Mutating a nanobody against L-rhamnose mutarotase

The target is a bacterial L-rhamnose mutarotase: MQRKAMVIGIKPECIEEYKKYHADPWPEVLECISKGNVKNFSIFIHGTILFGYFEYYGKNLQADMKKWGENKKMQEWWNIHIPMLEPLEKGKRDDGWIYMDEIFHSI

The starting nanobody, numbered sequentially along its chain: QVQLQESGGGLVQPGGSLRLSCAASGSISIFNVLGWYRQAPGKQRELVAAISGNGSADYADSVKGRFTISRDNAKNTVYLQMNSLKPEDTAVYYCTASIHLSEESYWGQGTQVTVSS

Co-folded model of the target and the binder:
């Protein structure tokens, strides 16, 4: 099992719409997340910073994520939300979430 | 497993043009961001251009107005049109592809671009 934490920015004018979508997510998106061996997926916000956390129980995360990319409903969902996001590290990475190192975990 | 293969690099004089191609072994429609990075000797790899699934493009300041990224989903290919080339553009150019929320990106092996008079 792997714990994953990641951060990205959000455009201030998009915060309320982003929250609205994630308060009532599409059933097909929830099914994709479950089939990707992901549990306890939460997104938190402070100011214009989104913090994501999930737990992965599969064997090959990149392979499971590829299946998400192949899913038409997941792509429709992402195409709505990606324009709302603001990458934190322009010029050093392509667009996306920044994954973080785990430095502490208690029993 | 999607594989990316760059082509179109070579030697060109300052002010010249090159078009890089990146062929994918599978559909590029699964990727939310496609891009080009470059790395010159002794320097860190840097983003050159990126194109999103909706066609929106972003460029490094050093190439803006000279380079154009594009995609052809039917051919599963990403292009980088490089105009007005300068010696400072000399580098190995890498094609990349990312799925949203994925920690890892797919990378090609690179193609050398050399701009020399």
């Amino acid at each position: 099992m792997q714990r994953k934490a990641m951060v990205i920015g959000i455009k201030p004018e998009c915060i309320e719409e982003y929250k609205k979508y994630h308060a009532d997510p599409w059933p097909e998106v929830l099914e994709c997340i479950s089939k990707g061996n992901v549990k306890n997926f939460s997104i938190f916000i402070h100011g214009t910073i989104l913090f994501g956390y999930f737990e992965y129980y599969g064997k090959n995360l990149q392979a499971d994520m590829k299946k998400w990319g192949e899913n038409k409903k997941m792509q429709e969902w992402w195409n709505i939300h990606i324009p709302m996001l603001e990458p934190l590290e322009k010029g050093k990475r392509d667009d996306g979430w920044i994954y973080m190192d785990e430095i502490f975990h208690s029993i | 497993q999607v594989q990316l293969q760059e082509s179109g690099g070579g030697l060109v004089q300052p002010g010249g043009s090159l078009r890089l191609s990146c062929a994918a072994s599978g559909s590029i429609s699964i990727f939310n961001v496609l891009g080009w990075y470059r790395q010159a000797p002794g320097k860190q790899r840097e983003l050159v251009a990126a194109i999103s699934g909706n066609g929106s493009a972003d460029y490094a300041d050093s190439v803006k107005g000279r380079f154009t990224i594009s995609r052809d989903n039917a051919k599963n290919t990403v292009y980088l049109q490089m105009n007005s080339l300068k010696p400072e553009d000399t580098a190995v150019y890498y094609c990349t592809a990312s799925i949203h929320l994925s920690e890892e990106s797919y990378w090609g092996q690179g193609t050398q671009v050399t701009v020399s008079s």

Every structure and binding outcome described here is a computational prediction, not a measurement.

What happens with I30F in CDR1 and Y106F in CDR3? The mutant is less likely to bind than the starting design, by the model. The binder's Ile30 lies against the target's Lys66, Gly69 and Glu70, with a backbone hydrogen bond to Gln75. Phe30 meets Gly69 and Trp78 instead, while Phe106 trades the target's Gln62 for Lys66. The binder shifts, and both its Ile30 and Asn32 hydrogen bonds to Gln75 disappear, a plausible cost.

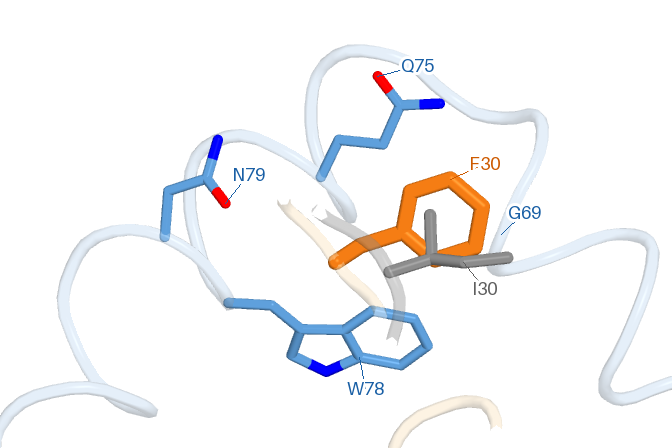
I30F near the target's Gly69, Gln75 and Trp78, with the old binder laid onto the new pose, the old side chain gray, the new orange and target residues blue. Throughout, dashed lines are the polar contacts of just the one model drawn; the description keeps to bonds found in a majority of the models.

How do I99V and Y106P, both in CDR3, fare? The modelled interaction gets much weaker. The binder's Ile99 normally touches the target's Lys66 and Trp78. Valine shortens that reach and proline constrains the backbone, but the mutant cannot be placed reliably, so either explanation is a guess.

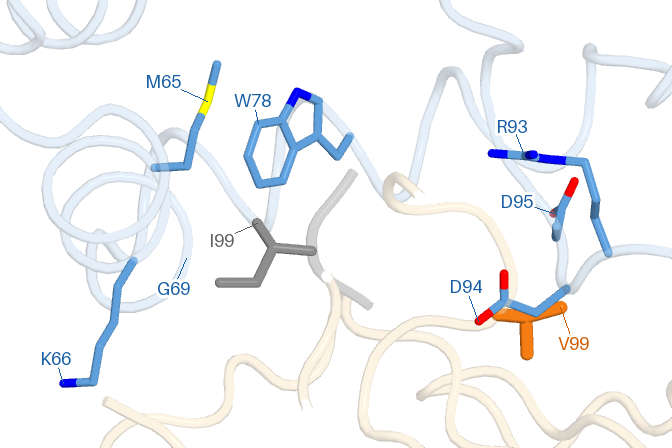
I99V laid onto the earlier design's pose, near the target's Lys66 and Trp78.

What about I30Y with H100R? This pair is expected to reduce affinity sharply. It enlarges the binder's Ile30 and replaces its His100, which rests against the target's Trp78 and Ile82. The predicted arrangement is too uncertain to show what the new side chains do.

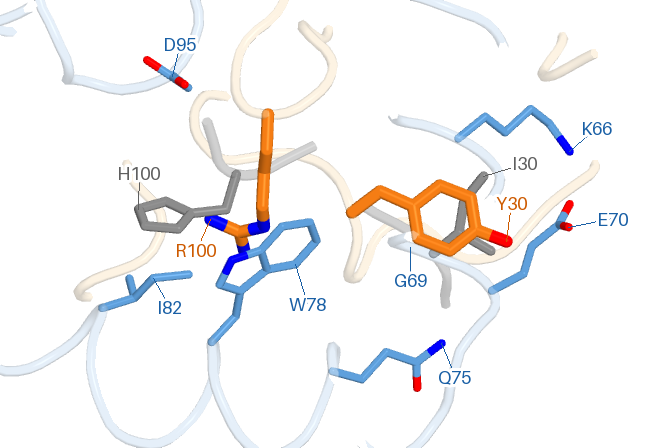
I30Y and H100R with the target's Gly69, Gln75, Trp78 and Ile82.

And H100R alone? It too is much less likely to bind, by the model. The binder's Arg100 still reaches the target's Trp78 and Ile82, but CDR1 loses its hydrogen bonds to Gln75 and its contact with Ile82. A long, charged side chain seems to suit this hydrophobic patch poorly, unsettling the neighboring loop.

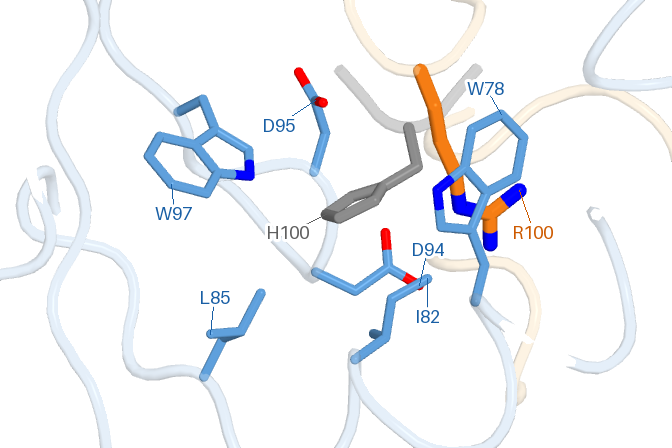
H100R beside the target's Trp78, Ile82 and Trp97.

What do I99Q and E103F do in CDR3? They make the modelled interaction far weaker. The binder's Gln99 swaps contact with the target's Lys66 and Trp78 for a hydrogen bond to the Met65 backbone. Phe103 touches the target's Leu61, Gln62 and Tyr99 but cannot make Glu103's salt bridge to Lys4. The binder's Ile30 also lets go of Lys66, Glu70 and Gln75. Either mutation could be responsible.

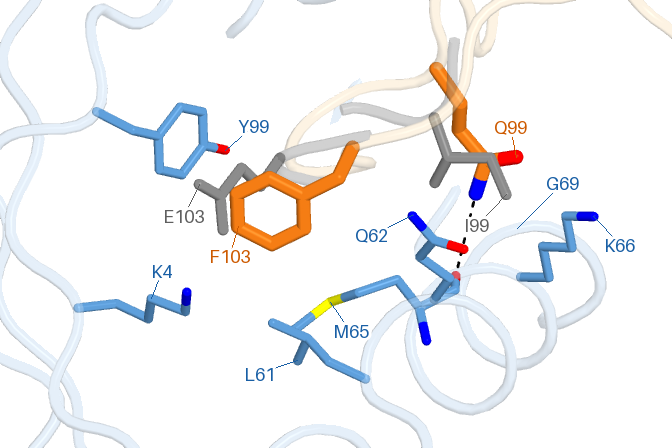
I99Q and E103F with the target's Lys4, Met65, Lys66 and Tyr99.

How about E103D with S105Y? A large drop in affinity is expected. Aspartate keeps the charge but may be too short for the target's Lys4, and tyrosine adds bulk where the binder's Ser105 only grazes the target's Gln62 and Asp94. With no dependable placement for the mutant, both ideas remain speculative.

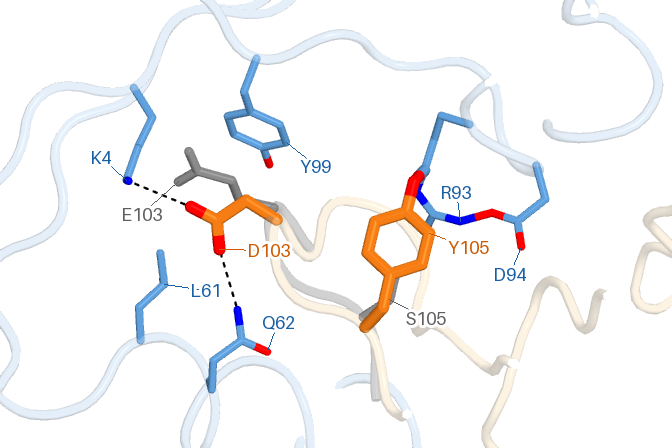
E103D and S105Y near the target's Lys4, Gln62 and Asp94.

What does V33F in CDR1 do? The modelled interaction gets stronger, and this mutant becomes the incumbent, the design on which the next mutations are made. The binder's Val33 touches the target's loop residues Asp94 and Asp95. Phe33 holds only Asp94, which the framework's Tyr37 now leaves. The ring may cover the loop better, though the contacts alone do not explain the gain.

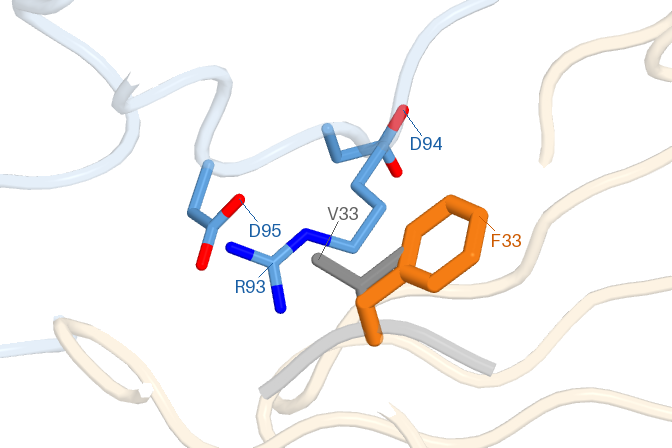
V33F against the target's Arg93, Asp94 and Asp95.

What about N32V next door? By the model, binding becomes less likely. The binder's Asn32 hydrogen-bonds to the target's Gln75 and touches Trp78 and Ile82, whereas Val32 contacts only Asp95. The Ile30 backbone bond goes too, and the binder's Ile99 and Leu101 come away from Trp78. Asparagine's polar amide probably helps hold both loops against this helix.

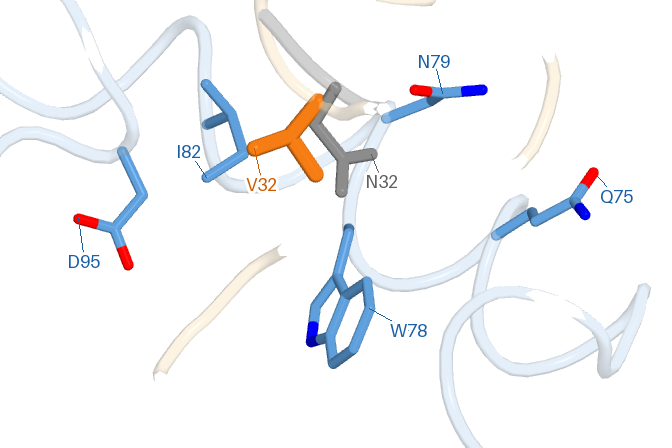
N32V with the target's Gln75, Trp78, Ile82 and Asp95.

How does the binder respond to S29L in CDR1 with I99L? The pair is expected to reduce affinity greatly. Its Ser29 only brushes the target's Gln75, and Leu29 finds Asn79, while Leu99 keeps Lys66 but loses Trp78. The binder moves and CDR1's hydrogen bonds to Gln75 break. Isoleucine's particular branching may matter, but Leu29 could equally cause the shift.

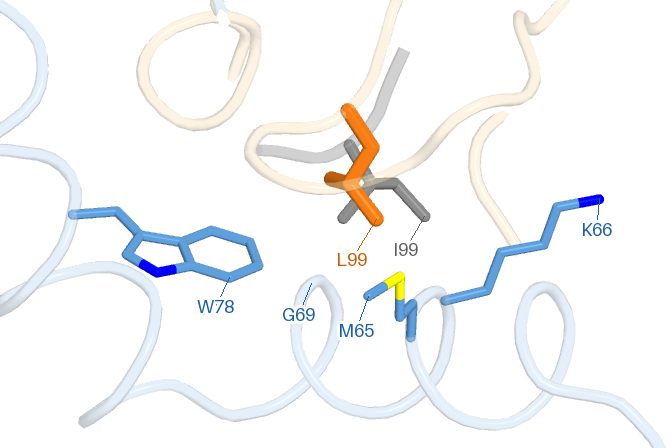
I99L near the target's Met65, Lys66 and Trp78.

What comes of E103Y with Y106N? The modelled interaction weakens. Like the earlier phenylalanine, the binder's Tyr103 lies against the target's Leu61, Gln62 and Tyr99 at the price of the Lys4 salt bridge. Asn106 makes no lasting contact. A new salt bridge between the binder's Asp58 and the target's Arg93 apparently does not compensate.

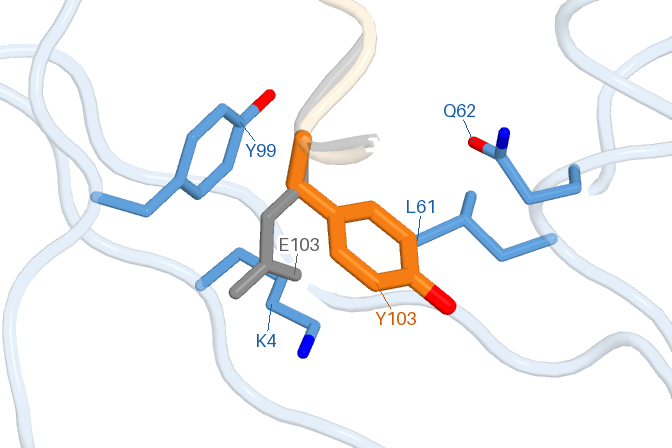
E103Y with the target's Lys4, Leu61, Gln62 and Tyr99.

What if CDR3 takes S98W and S102I? The mutant is less likely to bind, by the model. The binder's Ser98 now only skims the target's Asp95, and Trp98 leans on Arg93. Ile102 keeps Ser102's contact with the target's Met65 but loses its backbone hydrogen bond to Arg93. The added bulk may crowd this polar loop, though the two effects cannot be separated.

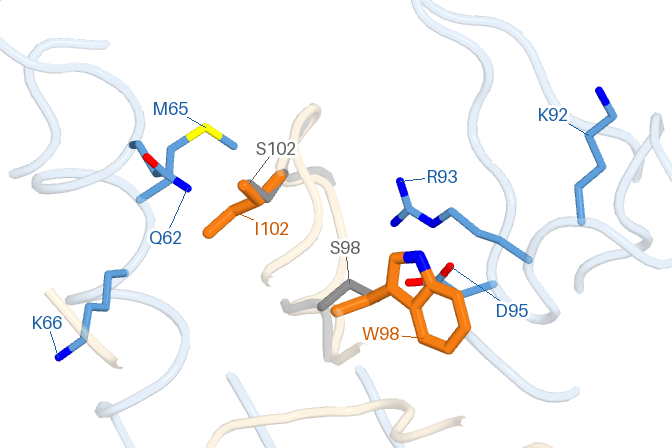
S102I and S98W near the target's Met65, Arg93 and Asp95.

How do G53S in CDR2 and L101M in CDR3 perform? They are expected to enhance affinity, and both pass into the new incumbent. The binder's Gly53 has no stable partner, but the Ser53 hydroxyl can hydrogen-bond to the target's Asn79. Met101 keeps leucine's contacts with the target's Met6, Phe41 and Trp97 and its backbone bond to Tyr99, while dropping Trp78. The binder's Phe33 also gains the target's Ile82. The new bond, methionine's flexibility or both could be helping.

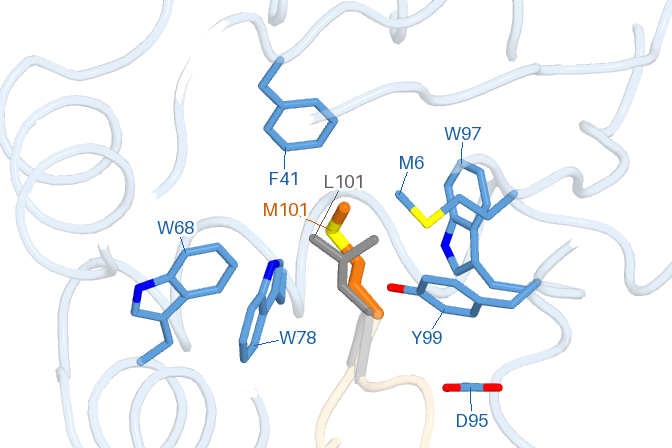
L101M among the target's Met6, Phe41, Trp78 and Trp97.

What does Y106D do alone? Expected affinity stays about the same, so the incumbent keeps its tyrosine. The binder exchanges contact with the target's Gln62 for a salt bridge to Lys66. The trade looks even, suggesting that an aromatic ring is not essential here.

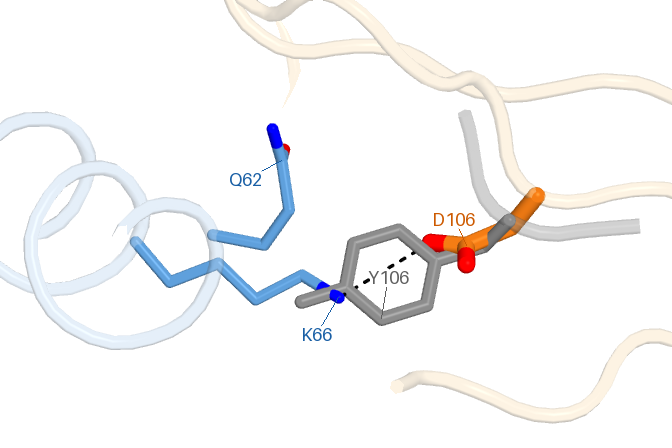
Y106D with the target's Gln62 and Lys66.

What about T96L with S98R in CDR3? The modelled interaction hardly changes, and the pair is not kept. The binder's Leu96 makes fuller contact with the target's Asp94 than threonine does, and Arg98 forms a salt bridge to that same aspartate. Meanwhile the binder's Phe33 leaves the target's Ile82 and its Ser102 loses the bond to Arg93, perhaps cancelling the gains.

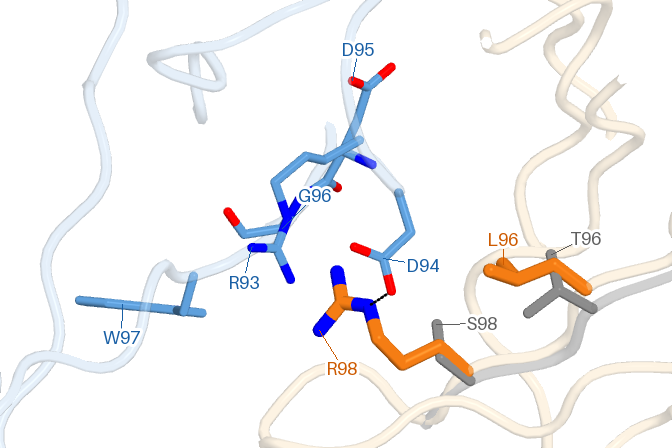
S98R and T96L beside the target's Arg93, Asp94 and Asp95.

How do N32L and M101W fare? Binding becomes far less likely, by the model. The binder's Trp101 reaches further into the target's hydrophobic pocket, adding Ile33, Trp68, Met74 and Trp78. But Leu32 retains only the target's Ile82, and CDR1's hydrogen bonds to Gln75 vanish, as they do with valine. That loss may outweigh the extra burial, or tryptophan may simply be too big.

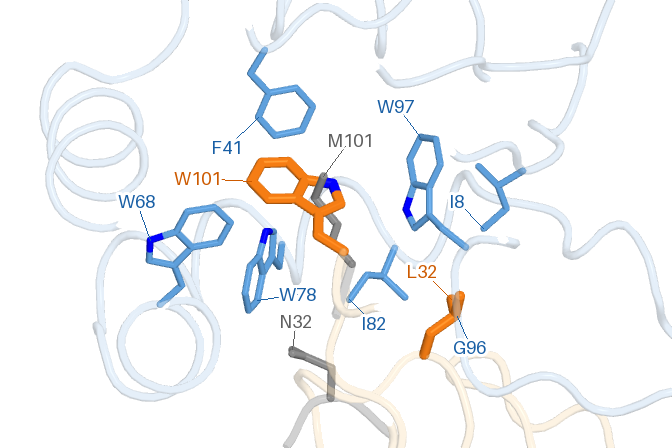
M101W and N32L with the target's Phe41, Trp68, Trp78 and Ile82.

What happens when S98R is paired with F33Y? The modelled interaction strengthens, making this the incumbent. The binder's Tyr33 gives up the target's Ile82 and lies along Asp94, Asp95 and Gly96, a polar stretch that plausibly suits its hydroxyl. Arg98 forms a salt bridge with the target's Asp94 and a hydrogen bond to the Trp97 backbone, despite the positive Arg93 nearby. The framework's Val2 and Leu47 gain contacts too. Since S98R makes little difference alongside T96L, the benefit may come from tyrosine or from the combination.

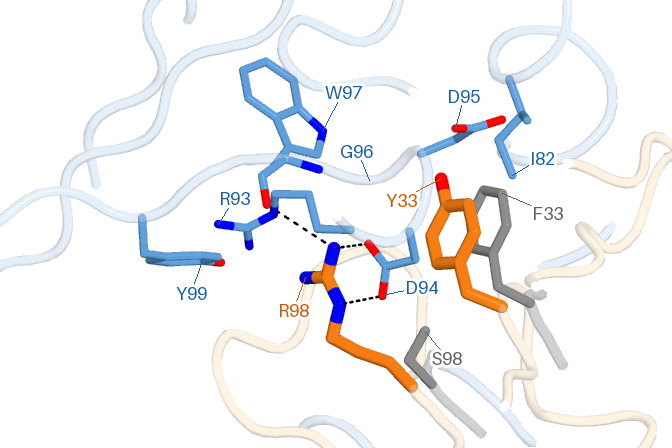
F33Y and S98R along the target's Arg93, Asp94, Gly96 and Trp97.

And I30P with R98D? Affinity is expected to fall steeply. The binder's Pro30 still touches the target's Gly69 and Glu70 but loses Lys66 and the backbone bond to Gln75, consistent with proline's lack of an amide hydrogen. Asp98 puts a negative charge beside the target's Asp94, replacing a salt bridge with likely repulsion. Both could contribute.

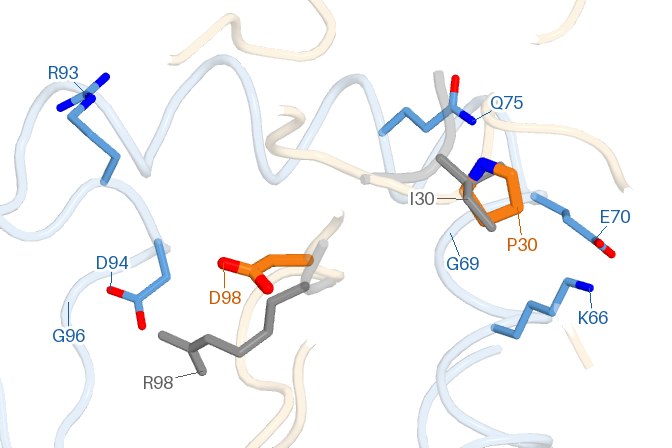
I30P and R98D with the target's Gly69, Gln75 and Asp94.

The best design overall carries V33Y (by way of phenylalanine), G53S, S98R and L101M. It has a confidently predicted interface and, by the model, is far more likely to bind than the start: QVQLQESGGGLVQPGGSLRLSCAASGSISIFNYLGWYRQAPGKQRELVAAISSNGSADYADSVKGRFTISRDNAKNTVYLQMNSLKPEDTAVYYCTARIHMSEESYWGQGTQVTVSS

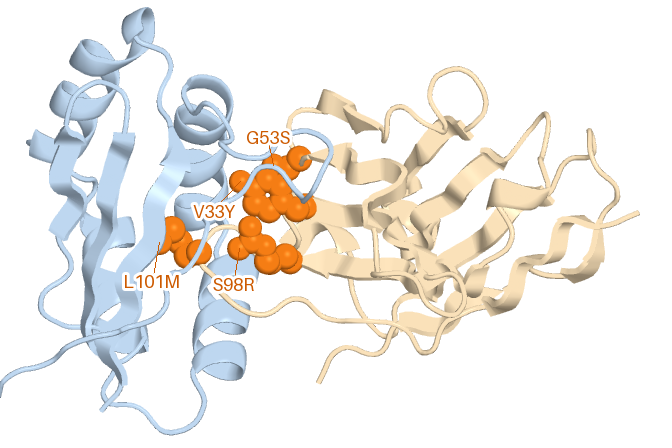
The final complex, with the target pale blue, the binder pale orange and side chains that differ from the start as orange spheres.

The predictions favor a binder that holds the target's Gln75 through the Ile30 backbone and the Asn32 amide, with Ile99 and His100 against the target's Trp78. They favor a flexible hydrophobic residue such as Met101 in the pocket formed by the target's Met6, Phe41, Trp68 and Trp78. Around this core, the preferred binder has an aromatic residue at 33 on the target's Asp94 loop and Glu103 paired with Lys4. Ser53 facing the target's Asn79 and Arg98 facing Asp94 belong to the best combination, though neither is tested alone. Binder position 106 accepts either tyrosine or aspartate.

The clearest things to avoid are arginine at binder position 100 and aliphatic replacements for Asn32. Changes to Ile30, Ile99 or Glu103, and an acid at 98, also score poorly, though always alongside another mutation. Whatever new contacts it gains, every mutant seen to lose a hydrogen bond to the target's Gln75 is predicted to bind more weakly.